An aspartate on a helix of the target, a Nudix hydrolase domain-containing protein, stood out in the site studied here. In the starting model of an antibody Fv, it was hydrogen-bonded to one heavy-chain loop and packed against another, beside a largely nonpolar stretch of surface.

Target sequence: MHQDTFSGAKLMLFVGSQLLVIRRDHAPEIAFQGFLDFPGGGREKPESPVECVLRETYEEVGLTIAPDQLIWCCKNIRADGQTGWFFATHLSFDAALPVRFGGEGLGWSLVQPQAYLASADAIPHFKISLDKYLAFCQGQAPN

Starting Fv: VH: QITLKESGPTLVKPTQTLTLTCTVSGFSLTDYFVHWIRQPPGKALEWLGVIFGSGSTEYNAAFMSRLTITKDNSKNQVVLTMNNMDPVDTATYYCARSGDDSLELAYWGQGTLVTVSS VL: DIQMTQSPSSLSASVGDRVTITCKASQDILKLLAWYQQKPGKAPKLLIYDASSRQTGVPDRFSGSGYGTDFTFTISSLQPEDIATYFCQQYLSMPFTFGQGTKLEIK

This is the structural model for those sequences.
């Protein structure tokens, strides 16, 4: 599969040790209504996965994140052949301050990553990508 | 070729602790979830719990007081421990792996029948 | 916990017949439903996931449909090797839960 056939991109955005999540609204046409989402969204124009996730993150939580702050990625390939991208980044609390002041709609919150994995409100396939990243992090500190 | 295989005792006495090992091949335990499921003779499947690639676990509340799932990534082994076995725990025990990008149980071990009786 | 109610509990049909099995979830599970085939003495085999997607290597006579709470599994033309018990399963939330099964026999 090619990167230029991707359908969307999501960001696992860590503030300290916690993961920033967004409660999806309850519009009838939205999949996983009311579930805990990551910043990101669908491809809306000719753009790369990196451009997509950074654009959507700014739109949803008001943060400008540089491409080199994305320290990890993986693909999620759906049954219909469409590709979703997941990226990870870590911010200090100082860098995340604008998110706290800019929250609107159904809102955002910070959750422990392990709590996301256990949550009934977590989007099921997001657990796979989050767990891959957490396992990667453990491998970076073997002793 | 993805494989999972359960091993351990086939007969356990009431009150004893059951330990079963799932040995996997064709994938890394750091990349995929491994689940334990059981099936009492002639009855529906029951999901027992899961161990994530990161090592976190989630258990079915009905069993969590006596259930532990652990793993050794380097040995490709996932271990189920269930305390205080009772004859109602007689079942075939399976380990299974999720799909590549979704949580359905795409790959199953052959299962091992565990009988709990005096 | 999400309860999965499957019907019928048993079914007898002839080779070539169209077979339909239904599964109802106690709450909305979107499309996060799988169908398994289990032959006597064997482990379950995944046939359908995400309500309607066939697993690799599964014959096209097997199909699934549904969204939300009501799901249907169909064998378009029953073959002798299709003797088995069929289960639905939800994977929206843990604990994952299974239907009680439909035992399929051939006349």
């Amino acid at each position: 599969m090619h990167q230029d056939t991707f359908s969307g991109a999501k960001l696992m955005l860590f503030v300290g040790s916690q993961l920033l999540v967004i409660r999806r609204d309850h519009a009838p046409e939205i999949a996983f209504q009311g579930f805990l989402d990551f910043p990101g969204g669908g491809r809306e124009k000719p753009e790369s996965p990196v451009e997509c996730v950074l654009r959507e993150t700014y739109e949803e939580v008001g943060l400008t994140i540089a491409p080199d702050q994305l320290i990890w990625c993986c693909k999620n390939i759906r049954a219909d052949g469409q590709t979703g991208w997941f990226f990870a980044t870590h911010l200090s609390f100082d860098a995340a301050l604008p998110v706290r002041f800019g929250g609107e709609g159904l809102g955002w919150s910070l959750v422990q990553p392990q709590a996301y994995l256990a949550s009934a409100d977590a989007i099921p396939h997001f657990k796979i990508s989050l767990d891959k990243y957490l396992a990667f992090c453990q491998g970076q500190a073997p002793n | 070729q993805i494989t999972l295989k359960e091993s351990g005792p086939t007969l356990v006495k009431p009150t004893q602790t059951l330990t079963l090992t799932c040995t996997v091949s064709g994938f890394s335990l750091t990349d995929y979830f491994v689940h334990w499921i059981r099936q009492p003779p002639g009855k529906a499947l029951e999901w027992l719990g899961v161990i994530f690639g990161s090592g976190s676990t989630e258990y079915n509340a009905a069993f969590m007081s006596r259930l532990t799932i652990t793993k050794d990534n380097s040995k490709n082994q996932v271990v189920l421990t269930m305390n205080n076995m009772d004859p109602v725990d007689t079942a075939t025990y399976y380990c299974a792996r999720s799909g590549d990008d979704s949580l359905e149980l795409a790959y199953w071990g052959q299962g091992t029948l565990v009988t709990v009786s005096s | 916990d999400i309860q999965m109610t499957q019907s019928p509990s048993s079914l007898s049909a002839s080779v070539g017949d169209r077979v339909t099995i239904t599964c109802k979830a106690s709450q909305d599970i979107l499309k996060l439903l799988a169908w398994y085939q289990q032959k006597p003495g064997k482990a379950p085999k995944l046939l359908i996931y995400d309500a309607s997607s066939r697993q690799t290597g599964v014959p096209d006579r097997f199909s699934g449909s549904g969204y939300g709470t009501d799901f249907t599994f169909t064998i378009s033309s029953l073959q002798p090797e299709d003797i088995a018990t069929y289960f639905c399963q939800q994977y929206l939330s843990m604990p994952f839960t299974f239907g009680q099964g439909t035992k399929l026999e051939i006349k």

All structures and effects on binding were computed, not measured, and may be mistaken. Heavy- and light-chain residues carry the prefixes H: and L:, target residues have none, and numbering is sequential along each chain.

The aspartate, D131, met H:F33, H:G53 and H:S54. CDR-H3 reached N76, I77, P124 and I128, while the light chain covered F32, F35, A79 and P124. Each candidate was made from, and compared with, the best design up to that point, called the parent.

## Candidate 1: H:E58V

H:E58V, in CDR-H2, ranked far better than the starting design. Both glutamate and valine packed against the helical residue A118. An alanine side chain offers nothing to a carboxylate, so valine probably kept the contact without the cost of partly burying a charge. The mutation was carried forward.

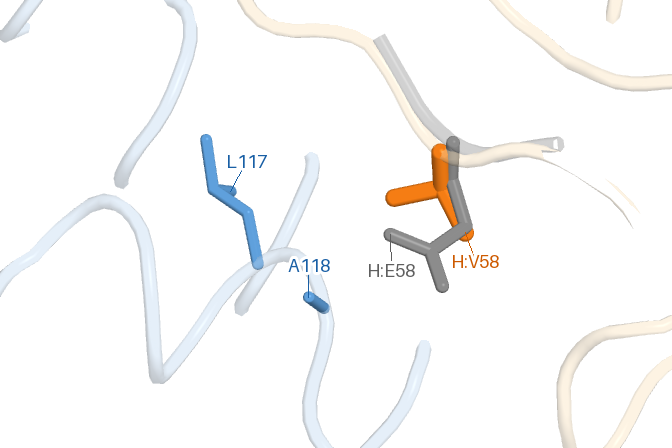
H:E58V beside L117 and A118, with the old side chain in gray, the new one in orange and target residues in blue. Each close-up shows one of several predicted models, with close polar atoms joined by dashes; only those that persist from model to model count as bonds in the text.

## Candidate 2: H:S56H

With H:S56H, also in CDR-H2, predicted binding was greatly reduced. Serine had only grazed Q114 and L117, whereas histidine packed against Q114 and hydrogen-bonded to it. The added contacts did not explain the loss, although accommodating and desolvating the ring may have cost more than they returned. Serine was kept.

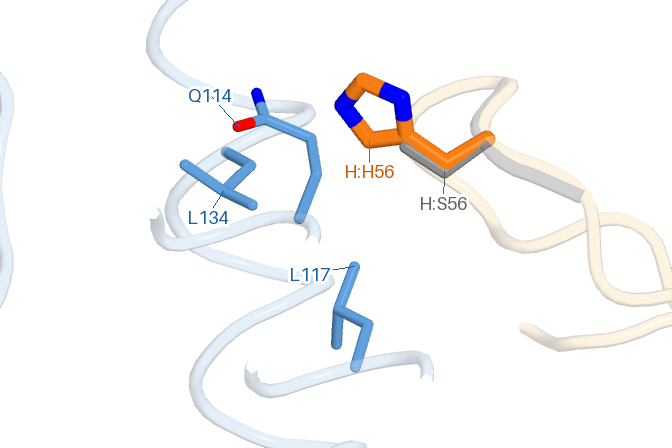
H:S56H with Q114, L117 and L134.

## Candidate 3: L:L30N

The CDR-L1 mutation L:L30N came out ahead in the prediction and joined the parent. Asparagine lay against the target loop residue F32, as leucine had, so the contacts gave no clear reason. If this position is partly exposed, an amide might meet the ring while suiting the surrounding water better.

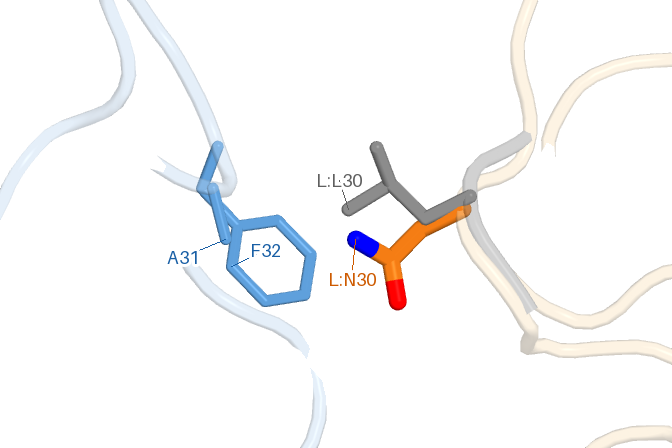
L:L30N next to A31 and F32.

## Candidate 4: H:D101G + L:N30R

The pair H:D101G + L:N30R ranked far worse and was dropped. In the parent, H:D101 of CDR-H3 packed along the strand residues N76 and I77 and made backbone-mediated hydrogen bonds with them, while L:N30 rested on F32. The candidate could not be placed reliably on the target. Glycine may have loosened CDR-H3, or arginine may have fitted poorly beside F32, but the effects could not be separated.

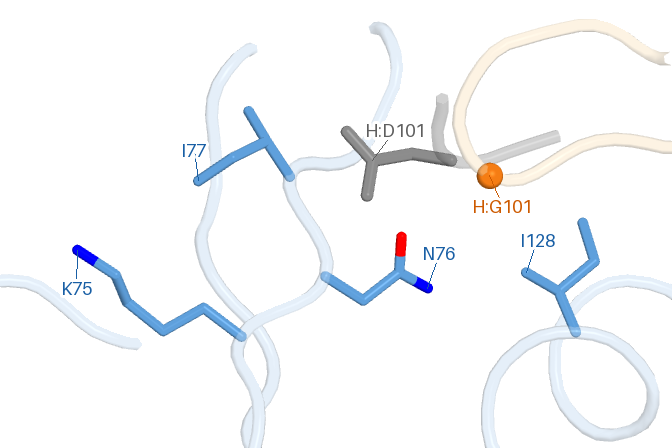
H:D101G with K75, N76, I77 and I128.

## Candidate 5: L:S53G

L:S53G, in CDR-L2, left predicted binding essentially unchanged and was not adopted. Serine had brushed A79, and glycine made no persistent contact. Elsewhere, H:D101 gained a salt bridge to K132 but stopped packing against I77, and H:F33 lost its packing with K127. These shifts may have been minor or may have offset one another.

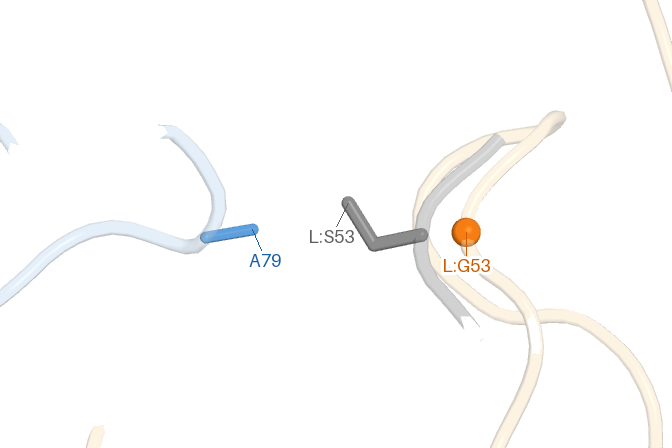
L:S53G near A79.

## Candidate 6: L:Y91F

The candidate carrying L:Y91F was predicted to bind much more weakly, so the parent stood. This CDR-L3 tyrosine had only marginal contact with P124, yet removing its hydroxyl left no dependable model of the complex. Target contacts did not account for this. The hydroxyl may instead support the structure of the Fv's own loops.

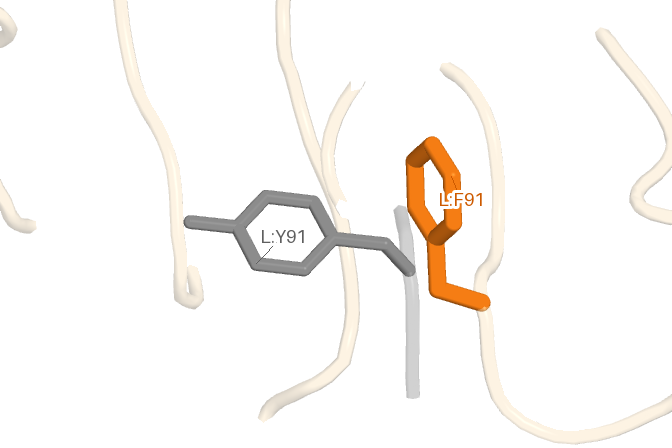
The old and new side chains of L:Y91F.

## Candidate 7: L:L92F

At the next CDR-L3 position, L:L92F came out far behind in the prediction. Leucine had nestled among F32, F35 and P124, and with phenylalanine the binding orientation became uncertain. Since both residues are hydrophobic, shape was the likelier problem: a larger, flat ring may not fit where a branched side chain did. Leucine stayed.

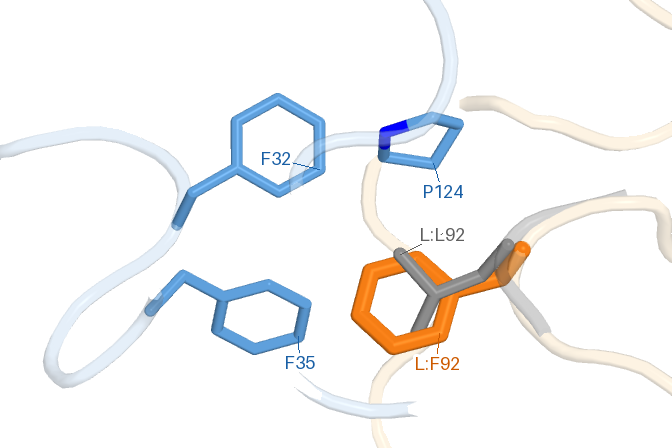
L:L92F among F32, F35 and P124.

## Candidate 8: H:G53K

H:G53K, in CDR-H2, was expected to hurt binding severely and was set aside. The backbone hydrogen bond to D131 survived, but the new lysine brought its positive charge close to K132. The Fv shifted, H:F33 lost its packing with K127 and D131, and H:D101 lost its backbone hydrogen bond to N76. Repulsion may have contributed, as may the bulk of any side chain at this close approach to the helix.

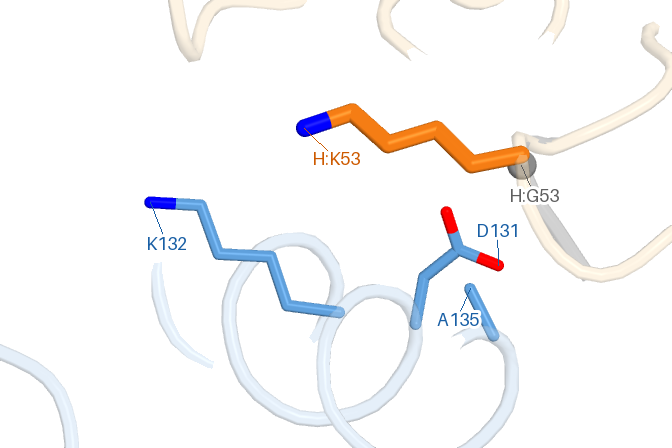
H:G53K with D131, K132 and A135.

## Candidate 9: H:F52K

Predicted binding fell sharply with the neighbouring mutation H:F52K. The phenylalanine had lain against L117 and D131, and the lysine variant gave no trustworthy placement. Although lysine could in principle pair with D131, it probably could not replace the broad nonpolar face presented to L117. The ring was retained.

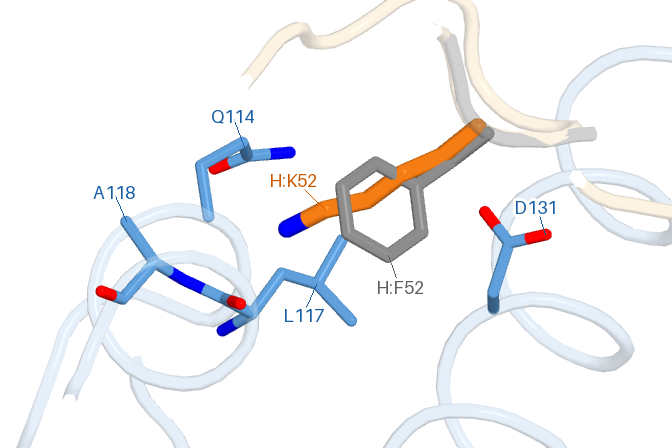
H:F52K overlaid on the parent's pose, with Q114, L117, A118 and D131.

## Candidate 10: H:T30I + H:S102I

Together, H:T30I + H:S102I ranked far below the parent, and neither was kept. H:T30 in CDR-H1 had skimmed A135, and H:S102 in CDR-H3 had skimmed I128. Isoleucine is chemically compatible with both nonpolar neighbours, but the modelled complex was too uncertain to show any new packing. Either mutation, or both, could have been responsible.

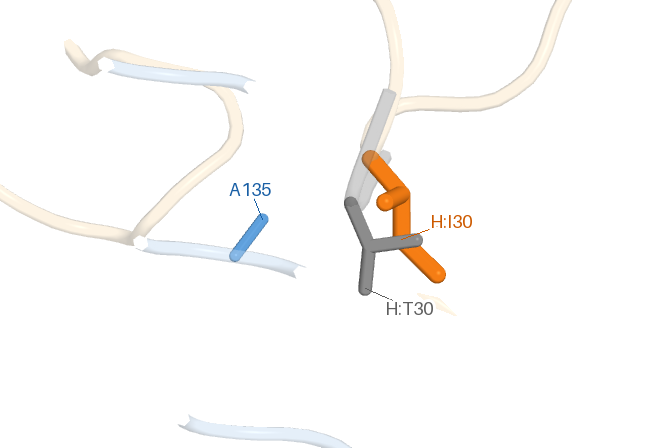
H:T30I beside A135.

## Candidate 11: L:Y91R

L:Y91R greatly reduced predicted binding and was discarded. The tyrosine had sat at the margin of P124, and no reliable contacts could be assigned to arginine. Taken with L:Y91F, this suggested a structural role for tyrosine that neither a bare ring nor a long, charged side chain could fill.

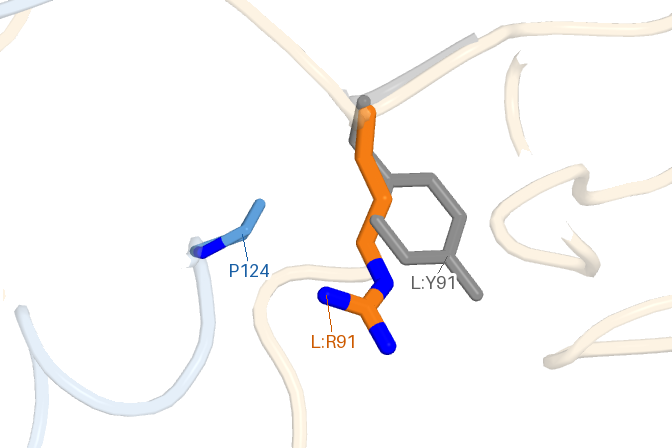
L:Y91R overlaid on the parent's pose, with P124.

## Candidate 12: L:N30P

The L:N30P candidate was predicted to bind more weakly than the parent. The packing of asparagine against F32 dwindled to a glancing contact with proline. Proline restricts the backbone and lacks an amide hydrogen, so it may have held CDR-L1 in a less suitable shape. Asparagine remained.

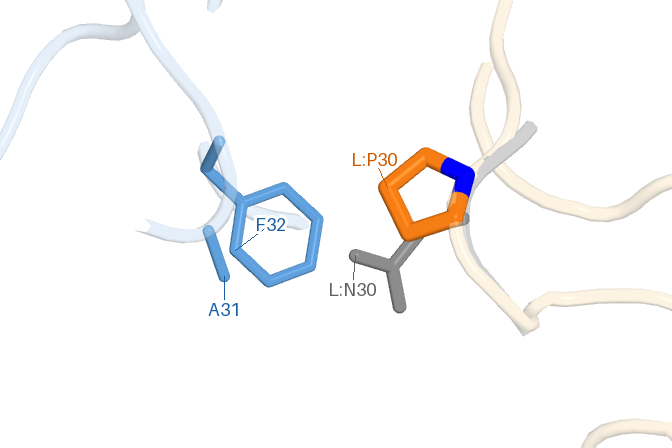
L:N30P next to A31 and F32.

## Candidate 13: H:F33N

H:F33N, in CDR-H1, fell far behind in the prediction and was not carried forward. Phenylalanine had spanned K127, I128 and D131 along the helix, whereas the asparagine variant had no well-defined position on the target. A small polar amide probably could not cover that surface, particularly the hydrophobic I128.

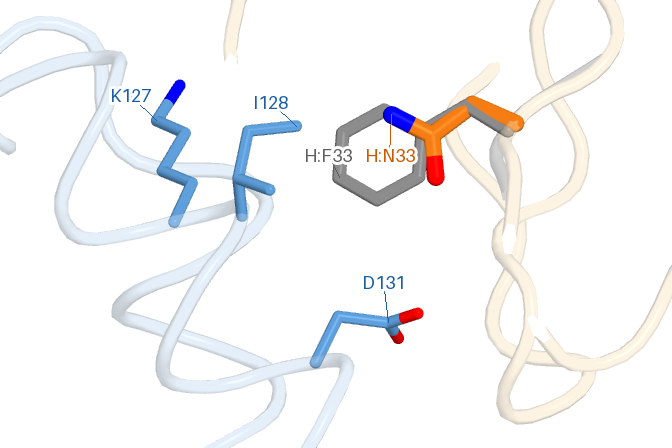
H:F33N with K127, I128 and D131.

## Candidate 14: H:G53D + L:Y91H

The combination H:G53D + L:Y91H ranked much worse, leaving the parent in place. H:G53 had bonded to D131 through its backbone, and L:Y91 had lightly touched P124. The new complex could not be modelled with confidence. Aspartate may have crowded the helix or repelled D131, and histidine may have been a poor substitute for tyrosine. Both positions had already been sensitive to single mutations, so neither could be singled out.

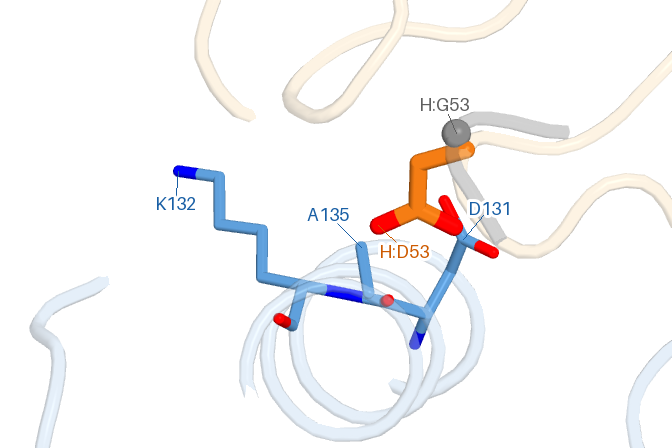
H:G53D overlaid on the parent's pose, with D131, K132 and A135.

## Candidate 15: H:S98N + L:M94F

With H:S98N + L:M94F, the Fv was predicted to bind more tightly, and both mutations were kept. In CDR-H3, H:S98 had made no persistent target contact, while asparagine just reached I128. In CDR-L3, L:M94 had grazed K127, while phenylalanine also brushed L117 and A118. H:D101 gained a salt bridge to K132, and H:F33 lost its packing with K127.

The larger side chains may have filled out the interface, but neither was tested alone. The same salt bridge had appeared with L:S53G without a net benefit, so it could not safely be credited either.

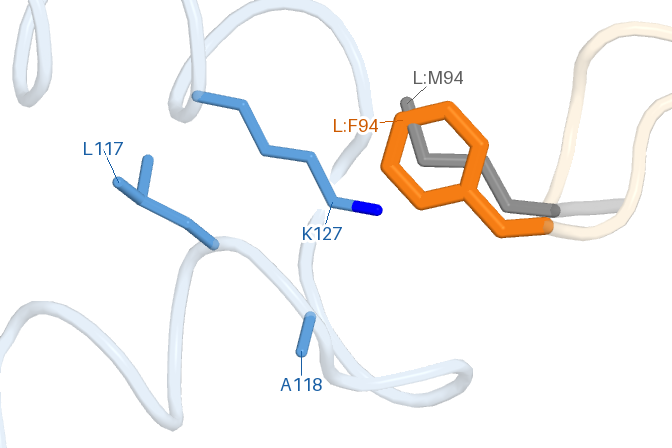
L:M94F with L117, A118 and K127.

## The resulting design

Candidate 15 was the best overall and ranked far better than the start. It carried H:E58V + H:S98N + L:L30N + L:M94F, and its interface was predicted with confidence.

Final Fv: VH: QITLKESGPTLVKPTQTLTLTCTVSGFSLTDYFVHWIRQPPGKALEWLGVIFGSGSTVYNAAFMSRLTITKDNSKNQVVLTMNNMDPVDTATYYCARNGDDSLELAYWGQGTLVTVSS VL: DIQMTQSPSSLSASVGDRVTITCKASQDINKLLAWYQQKPGKAPKLLIYDASSRQTGVPDRFSGSGYGTDFTFTISSLQPEDIATYFCQQYLSFPFTFGQGTKLEIK

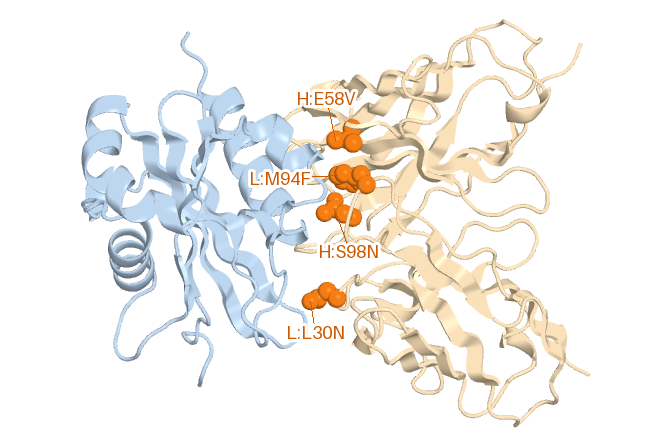
The final complex, with the target in pale blue, the binder in pale orange and side chains that differ from the start as orange spheres.

## What the predictions favored

The predictions favored a binder that surrounded D131 with small hydrogen-bonding residues and aromatic rings. H:G53 and H:S54 supplied the hydrogen bonds, with the serine also reaching Q138 and packing against L134 and A135. H:F33 and H:F52 extended the packing to I128 and L117, respectively. Beside A118, a compact nonpolar residue at H:58 was preferred to an acidic one. The aspartate H:D101 linked the N76 and I77 strand to K132, and H:L103 covered P124 and I128, although neither contribution was tested in isolation.

On the light chain, the models favored leucine at L:92 against F32, F35 and P124, asparagine at L:30 beside F32, and tyrosine at L:91 despite its scant target contact. L:L32, L:Y49 and L:S93 added packing but were never varied, nor was L:K31, which lay near the like-charged R78. Asparagine at H:98 and phenylalanine at L:94 were supported only as a pair.

The predictions argued against polar or charged replacements for H:F33 and H:F52, lysine at H:53 near K132, bulkier rings at H:56 or L:92, proline at L:30, and loss of the tyrosine at L:91.